The starting design is an antibody Fv set against a largely helical TIGR02444 family protein from Alphaproteobacteria. Its light chain makes most of the contacts, with help from CDR-H3. All structures and binding changes here are computed predictions, and none has been confirmed by measurement.

Target: MAEDYTDETVDQDASAFWAFSLALYGRDDVAEACLYLQDHLGANVNLILYLCFRWRAHQLVLSPDDLAILRAAMDHYDAAILRPLRAVRRGLKPMIGDDPDLAAAYEALKAAELSSEKAQQRRLVASGRSLGARPCDGQAQSPLAKALEDDLMPLLKDAPKDFAPKKALAMAARIADAACRMPLTHVFLSTKHA

Starting design: VH: QVQLVQSGAEVKKPGASVKVSCKASGYTFTKHYRNWVRQAPGQGLEWMGWIKPDNGETNYAQKVQGRVTMTADTSTSTAYMDLRSLRSDDTAVYYCARIGNRYLYPTTDGKDVWGQGTTVTVSS VL: DIVMTQTPLSLSVTPGQPASISCKSSQSLEDGMFMGDLYWYLQKPGQPPQLLIYEDILRESGVPDRFSGSGSGTDFTLKISRVEAEDVGIYYCMQLFVLRLTFGQGTKVEIK

Structure prediction before any mutation:
Amino acid sequence: MAEDYTDETVDQDASAFWAFSLALYGRDDVAEACLYLQDHLGANVNLILYLCFRWRAHQLVLSPDDLAILRAAMDHYDAAILRPLRAVRRGLKPMIGDDPDLAAAYEALKAAELSSEKAQQRRLVASGRSLGARPCDGQAQSPLAKALEDDLMPLLKDAPKDFAPKKALAMAARIADAACRMPLTHVFLSTKHA
Amino acid sequence: QVQLVQSGAEVKKPGASVKVSCKASGYTFTKHYRNWVRQAPGQGLEWMGWIKPDNGETNYAQKVQGRVTMTADTSTSTAYMDLRSLRSDDTAVYYCARIGNRYLYPTTDGKDVWGQGTTVTVSS
Amino acid sequence: DIVMTQTPLSLSVTPGQPASISCKSSQSLEDGMFMGDLYWYLQKPGQPPQLLIYEDILRESGVPDRFSGSGSGTDFTLKISRVEAEDVGIYYCMQLFVLRLTFGQGTKVEIK
Repeated sequence: MAEDYTDETVDQDASAFWAFSLALYGRDDVAEACLYLQDHLGANVNLILYLCFRWRAHQLVLSPDDLAILRAAMDHYDAAILRPLRAVRRGLKPMIGDDPDLAAAYEALKAAELSSEKAQQRRLVASGRSLGARPCDGQAQSPLAKALEDDLMPLLKDAPKDFAPKKALAMAARIADAACRMPLTHVFLSTKHA
Repeated sequence: QVQLVQSGAEVKKPGASVKVSCKASGYTFTKHYRNWVRQAPGQGLEWMGWIKPDNGETNYAQKVQGRVTMTADTSTSTAYMDLRSLRSDDTAVYYCARIGNRYLYPTTDGKDVWGQGTTVTVSS
Repeated sequence: DIVMTQTPLSLSVTPGQPASISCKSSQSLEDGMFMGDLYWYLQKPGQPPQLLIYEDILRESGVPDRFSGSGSGTDFTLKISRVEAEDVGIYYCMQLFVLRLTFGQGTKVEIK
């Protein structure tokens, strides 16, 4: 018998991740913190959101090796697809004026960027499912905050010498705190019937 | 014809609660979110929150968080907004609305539909 | 939540002349992973709001082409190329940012 539960399960997990992402990003301050990390360190916001979702859904942390696997899988897609789409959209908008063809092109670009963000989230879910479960043994506190810090550490090492890492770590802590306070039912409502 | 029809005017005392209804017709009730927006006399529009009728998911404005409950009854195609611990500054016209939202509606065919408004007066 | 600030709060316009309303958001609507969208509404006396412009620049079906939206980032504008008597009312900008909505204070437009 053909087993197709893996495709259906990935769709369900991706849908739950998208809903979780909208809820978390829409909290005050979280969007600002994500934007700071993206603009100053080049952080992948989808990866940050995925670490939050994985913790809230499964209470599992990722080792630095597993983070490196996820980051490598996402870097190519981000560079090839998402960053160019954003650049084109941002460049097109001031040129639109009253031109109806450029207005239509702008709307299409926004839709493509949104679909491409969803596609990156599906890739994260798929890649993350192939990584082993790693229980949070011996953690003193705040395993999610630690996971976000571990994601930022390679970026901080490459930052300009005068960059102050304290603010970046505070932004990561803010995101982790917000994710931990989200209602569990919202994360858990990613059942098959949804 | 696509319509949102709201319940009638209410007069309440401070500390009481009010429940405004919003009946949908002419479209599939469960596929569209219901927003609630209020407007105090001589003031601007203020978003209160929304409900997703098919699963009961809600999102409330911070100013009313803790005092509002939004519900939906799919068997009657009716959404409800229940506001508790009323104060005089809750005096307003309360609108229900279907507002386009490309994150919640995959299609670009989201037309705005607004109810007629329900006047709620809170006075001692 | 994002704060939306409209200017002016009141406009008195000679019929046939242009009008322009500004709306500024407290943070950029288009620079993050998720984008905000800007909407413009007209509320005529005794009526619910009517949608004019959605997603910053797109005219709703049935809205005359004398209405246009523009802007990006934090600064948005509604223009009426020739104001008519039926355009009297209060104009609101509204942002939709990741499931949450905020209205500007409104701009009352009157005919002189």

Numbering is sequential along each chain. In CDR-L1, light M33 and F34 lie against a mostly hydrophobic patch around target W18, L22, Y25 and V45, flanked by heavy Y103 and CDR-L3. Nearby, light E30, D31, D37 and D56 form salt bridges with the target's basic residues R90, K93 and K110.

## Variant 1: light F34G

Light F34 rests against target W18, S21, L22 and Y25. If the binder is given F34G, it is predicted to bind the target far worse. No reliable pose emerges, so there are no new contacts to read. Glycine removes the whole ring and loosens the backbone, probably costing the loop an anchor.

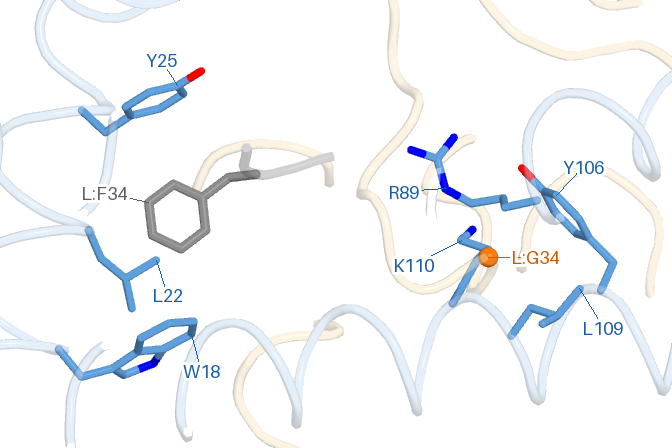
Light F34G near target W18, L22 and Y25, with the old side chain gray, the new residue orange and target residues blue. Only one of the repeated predictions is pictured each time, with dashes for its possible hydrogen bonds; some don't hold up in repeat predictions, and the text doesn't count them.

## Variant 2: heavy T58S, light I57V

Heavy T58 has no stable contact, while light I57 touches target I96. Against the current lead, this pair is predicted to win on binding, and it is carried forward. Heavy S58 stays off the target, and light V57 now meets target K93 and Y106. The shorter side chain may seat CDR-L2 better, though neither substitution is tested alone.

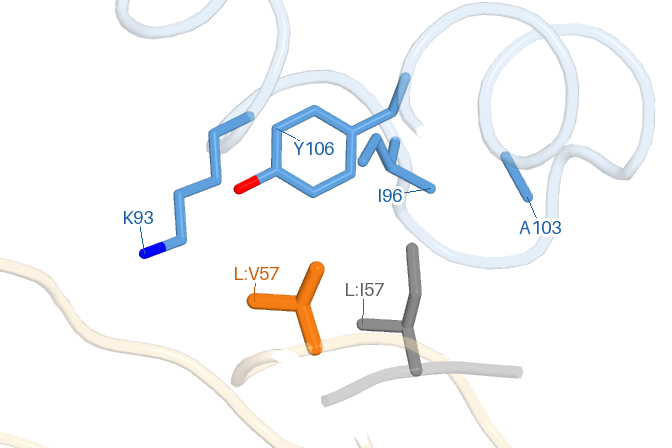
Light I57V among target K93, I96 and Y106.

## Variant 3: light Q27R, F34W

Light Q27 grazes target A31 and E32, and light F34 sits in its hydrophobic patch. Predicted affinity after these substitutions is reduced. Light R27 reaches target L35, and light W34 adds target L49 to the old ring's partners. However, light M33 loses its backbone hydrogen bond to target Y25, and light D31 its salt bridge to target R90. The larger ring may displace its neighbours.

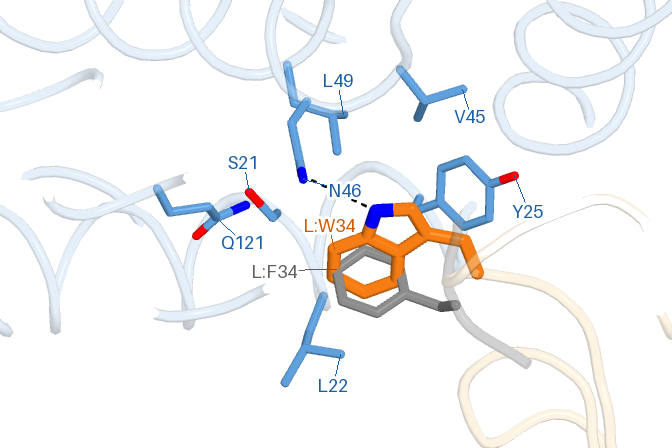
Light F34W beside target L22, Y25 and L49.

## Variant 4: heavy Y103G, light L58M

Heavy Y103 covers target W18, L22 and L114, and light L58 lies along target A103, Y106 and E107. Given both substitutions, the binder is expected to bind far worse. The pose moves, heavy G103 has no lasting contact, and light M58 keeps only target E107. Lost packing at both sites is a plausible cause.

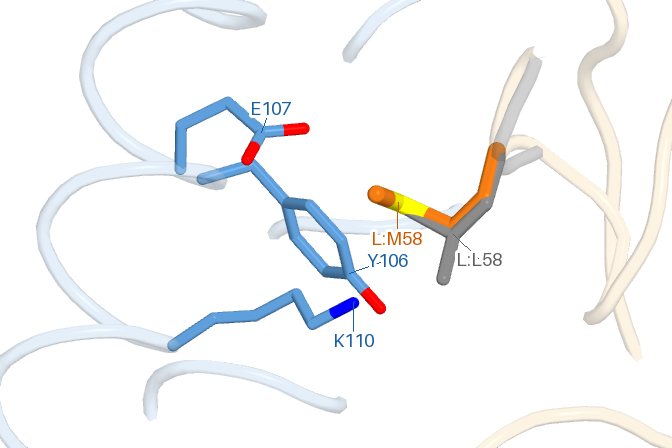
Light L58M near target Y106, E107 and K110, with the earlier binder laid onto the new pose.

## Variant 5: light E55Q, V98L

Light E55 pairs with target K110 but sits near the like-charged E107, and light V98 touches target L22, Y25 and G26. This variant roughly ties with the current lead on predicted binding, so the lead stays. In a shifted pose, light Q55 rests on target K110, and light L98 keeps target L22 and Y25. Neutralizing the glutamate removes both an attraction and a repulsion, which may cancel.

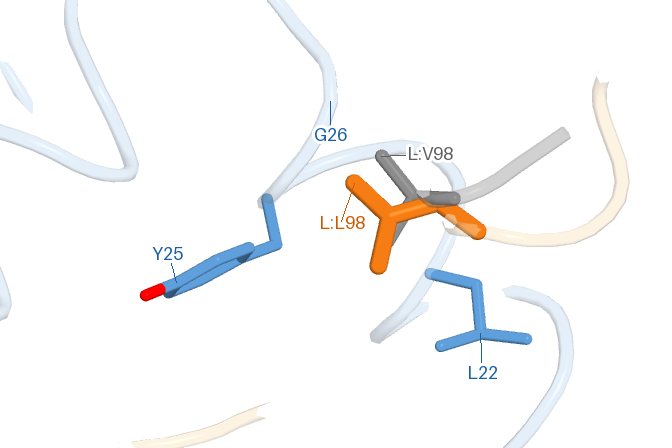
Light V98L beside target L22, Y25 and G26.

## Variant 6: light M33P

Light M33 contacts target V45, N46, L49 and E117, and its backbone hydrogen-bonds to target Y25. Predicted affinity after M33P is improved, making this the current lead. The proline keeps only target V45, but light F34 gains target L49 and light M35 gains target E113. Proline restricts the backbone and may hold the loop in a shape that suits its neighbours, outweighing its own lost contacts.

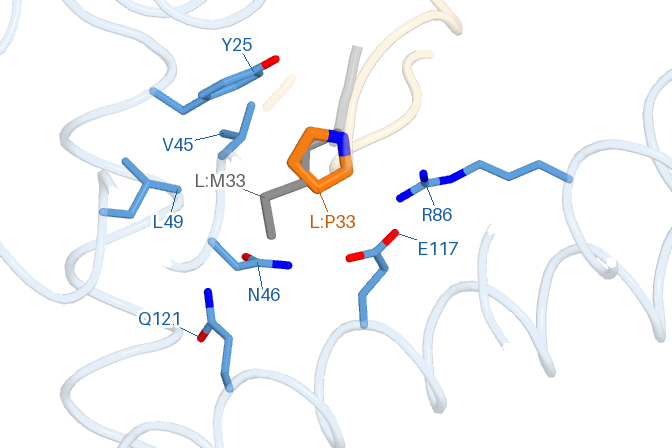
Light M33P near target Y25, V45, N46 and L49.

## Variant 7: heavy Y103S, light L58Y

Heavy Y103 still covers target W18, L22 and L114, while light L58 touches target I96, A103, Y106 and E107. With these substitutions, the binder is predicted to bind far worse. Heavy S103 makes no steady contact. Light Y58 hydrogen-bonds to the backbone of target A103 and E107, but light Y54 loses its own bond to that glutamate. As in variant 4, shrinking the heavy tyrosine is a suspect, though light position 58 changes both times.

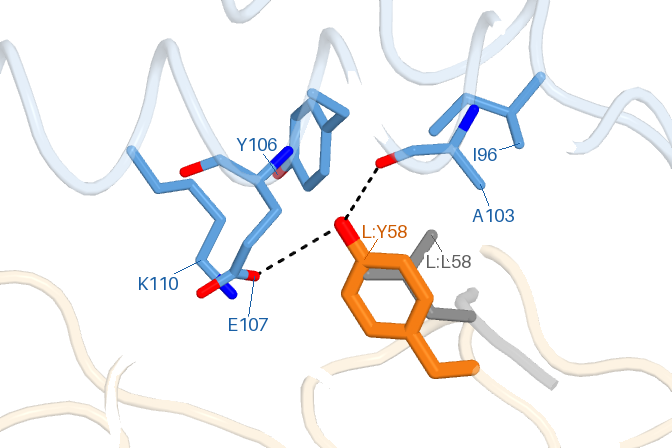
Light L58Y near target A103, Y106 and E107.

## Variant 8: light D31S, M35S, D56G, V98K

Light D31 and D56 form salt bridges with target R90 and K93, respectively. Light M35 lies against target R89, K110 and E113, and light V98 against target L22, Y25 and G26. Against the current lead, this set is expected to lose heavily on binding. Both serines only brush the target, light G56 loses contact, and light K98 moves to target G26 and A31. Removing two acids and adding a lysine probably suits this basic region poorly, but the blame cannot be divided.

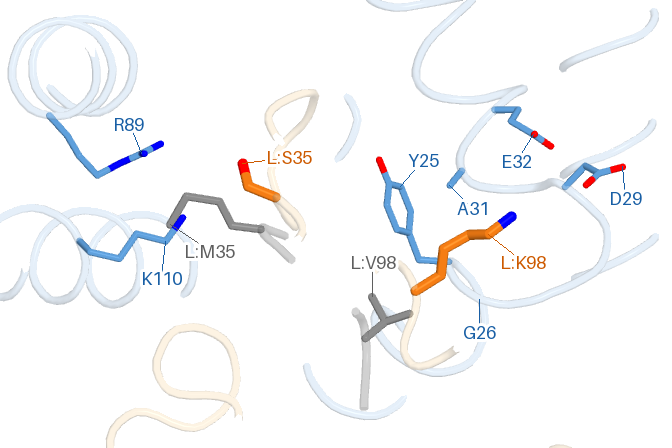
Light V98K and M35S, with target Y25, G26, A31, R89 and K110.

## Variant 9: light M35R

Light M35 spans target R89, K110 and E113. Predicted affinity after M35R is sharply reduced. The arginine lands beside target R89, the pose shifts, and two salt bridges disappear: light E30 to target R89 and light D37 to target K110. Methionine can lie along the hydrocarbon stems of basic residues, whereas arginine probably repels their charged tips.

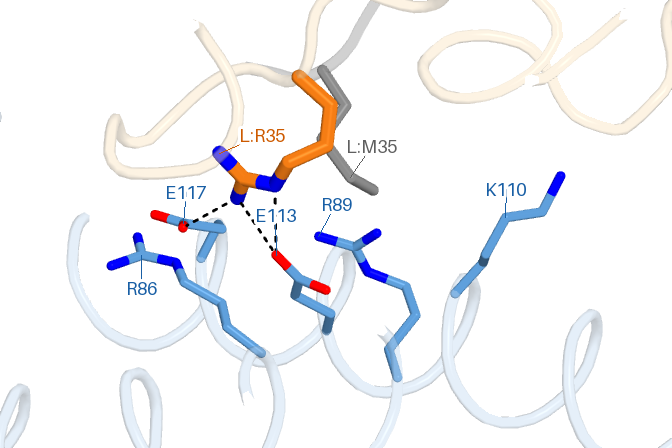
Light M35R among target R89, K110 and E113.

## Variant 10: heavy K52Y, Y103L

Heavy K52 has no persistent contact, and heavy Y103 lies on target W18, L22 and L114. Given this pair, the binder is predicted to bind worse. Heavy Y52 also stays clear, while heavy L103 only skims the tyrosine's former partners and target K118. Leucine is hydrophobic but may lack the ring's reach, which would also fit the glycine and serine variants.

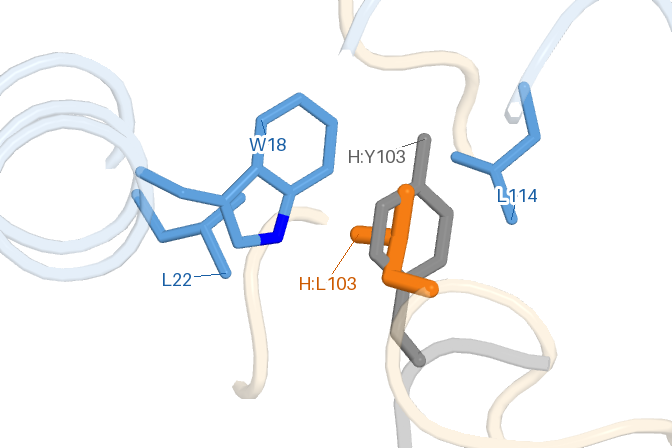
Heavy Y103L near target W18, L22 and L114.

## Variant 11: heavy N55H, R102F, light D37G, Y54F

Heavy N55 is off the interface, and heavy R102 touches target L114 and the like-charged K110. Light D37 pairs with that lysine, and light Y54 hydrogen-bonds to target E107. This set loses to the current lead on computed binding by a wide margin. The pose changes, and heavy F102 meets target K110 and A111, but the other three new residues make no stable contact. Losing two polar links may outweigh any relief from repulsion.

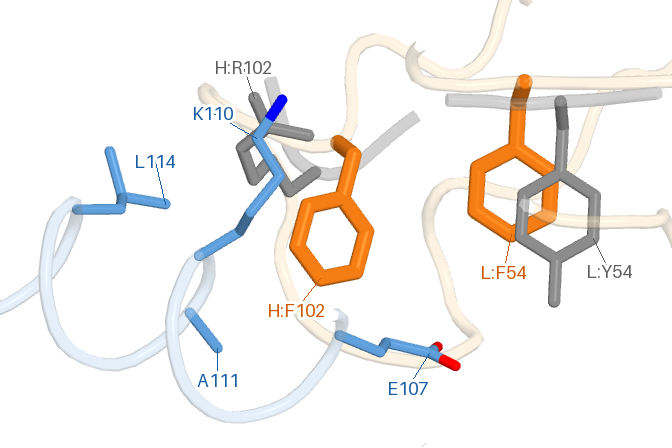
Heavy R102F and light Y54F near target E107, K110 and A111.

## Variant 12: heavy G100E, light L29F, F97L, V98A

Heavy G100 and light L29 have no steady contacts. Light F97 touches target Y25 and A31, and light V98 touches target L22, Y25 and G26. Predicted affinity after these substitutions is improved, and all four enter the current lead.

Heavy E100 stays off the target, and light F29 grazes target L35. Light L97 meets target A31 and L35, while light A98 keeps Y25 as its partner. Heavy Y103 trades target W18 and L22 for K110, and heavy Y103 and N59 gain hydrogen bonds to the backbone of target L114 and G26, respectively. Smaller CDR-L3 side chains may let the heavy chain settle differently, but no substitution can be credited alone.

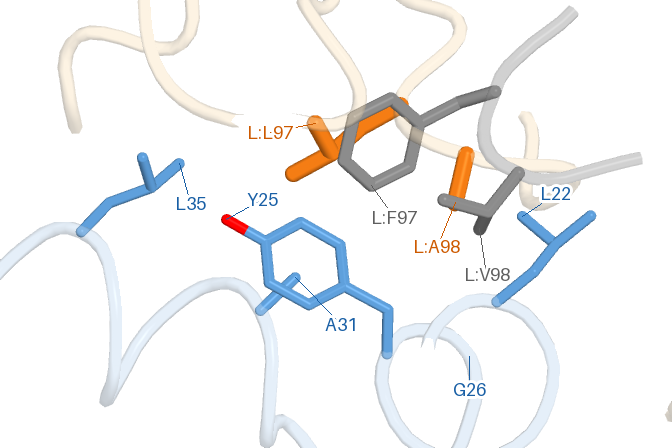
Light F97L and V98A near target Y25, A31 and L35.

## Variant 13: light G32L, D37E, R59I, L99Y

Light G32 skims target Q38, R86 and E117, and light L99 touches target L22. Light D37 and R59 form salt bridges with target K110 and D98, respectively. Given these substitutions, the binder is expected to bind far worse. Light L32 reaches target L35, but the other three lose their contacts, which probably explains the drop. Even glutamate, with its charge unchanged, fails to keep the aspartate's bridge here.

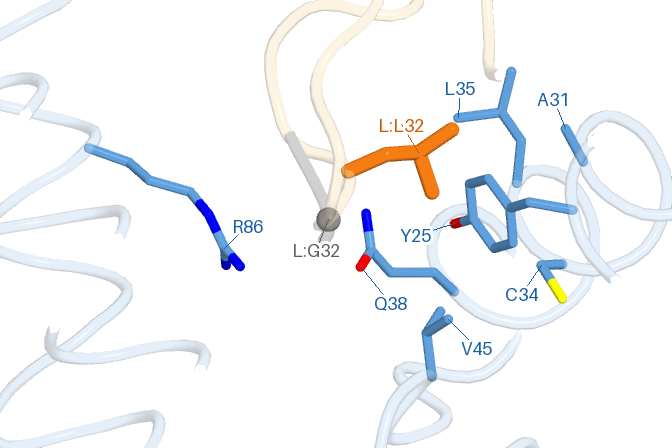
Light G32L near target L35, Q38 and R86.

## Variant 14: light D31W, P33T, F34L, L58G

Light D31 now bridges target R89 and R90, and light P33 touches target V45, N46 and E117. Light F34 occupies its usual patch, and light L58 lies along target A103, Y106 and E107. Against the current lead, this set is predicted to lose badly on binding. Light W31 makes only glancing contacts, light T33 and L34 each lose a partner, and light G58 leaves the interface. Lost charge pairing and thinner packing probably add up.

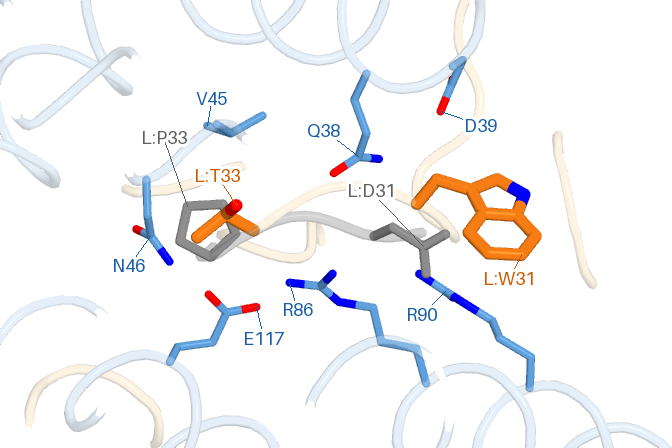
Light P33T and D31W near target V45, N46, R86 and R90.

## What the predictions favor

The best design is variant 12, which carries heavy T58S and G100E with light L29F, M33P, I57V, F97L and V98A. It is predicted to bind far better than the start, with a confidently modelled interface.

Final design: VH: QVQLVQSGAEVKKPGASVKVSCKASGYTFTKHYRNWVRQAPGQGLEWMGWIKPDNGESNYAQKVQGRVTMTADTSTSTAYMDLRSLRSDDTAVYYCARIENRYLYPTTDGKDVWGQGTTVTVSS VL: DIVMTQTPLSLSVTPGQPASISCKSSQSFEDGPFMGDLYWYLQKPGQPPQLLIYEDVLRESGVPDRFSGSGSGTDFTLKISRVEAEDVGIYYCMQLLALRLTFGQGTKVEIK

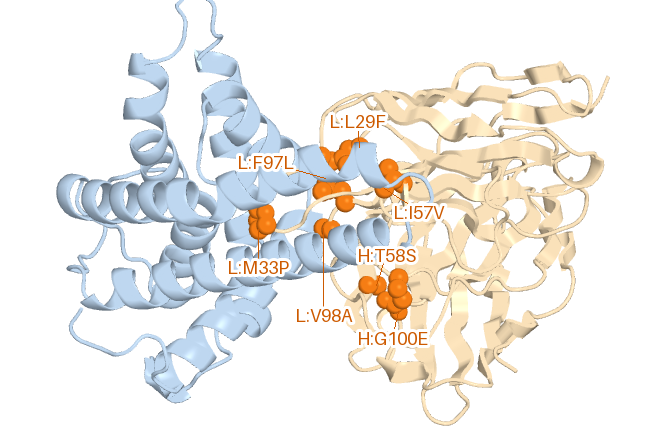
The final complex, with the target pale blue, the binder pale orange and side chains that differ from the start as orange spheres.

The predictions favor a CDR-L1 with phenylalanine at light 34, against target W18, L22 and Y25, proline at light 33, and uncharged methionine at light 35, between target R89 and K110. These positions have the clearest evidence, since each is changed alone.

Grouped substitutions suggest keeping tyrosine at heavy 103 and leucine at light 58, with compact hydrophobic residues at light 57, 97 and 98. They also favor aspartates at light 31, 37 and 56, facing target R89, R90, K110 and K93. The choices to avoid are stripping the aromatic anchors, removing those acids, and placing positive charge beside target R89.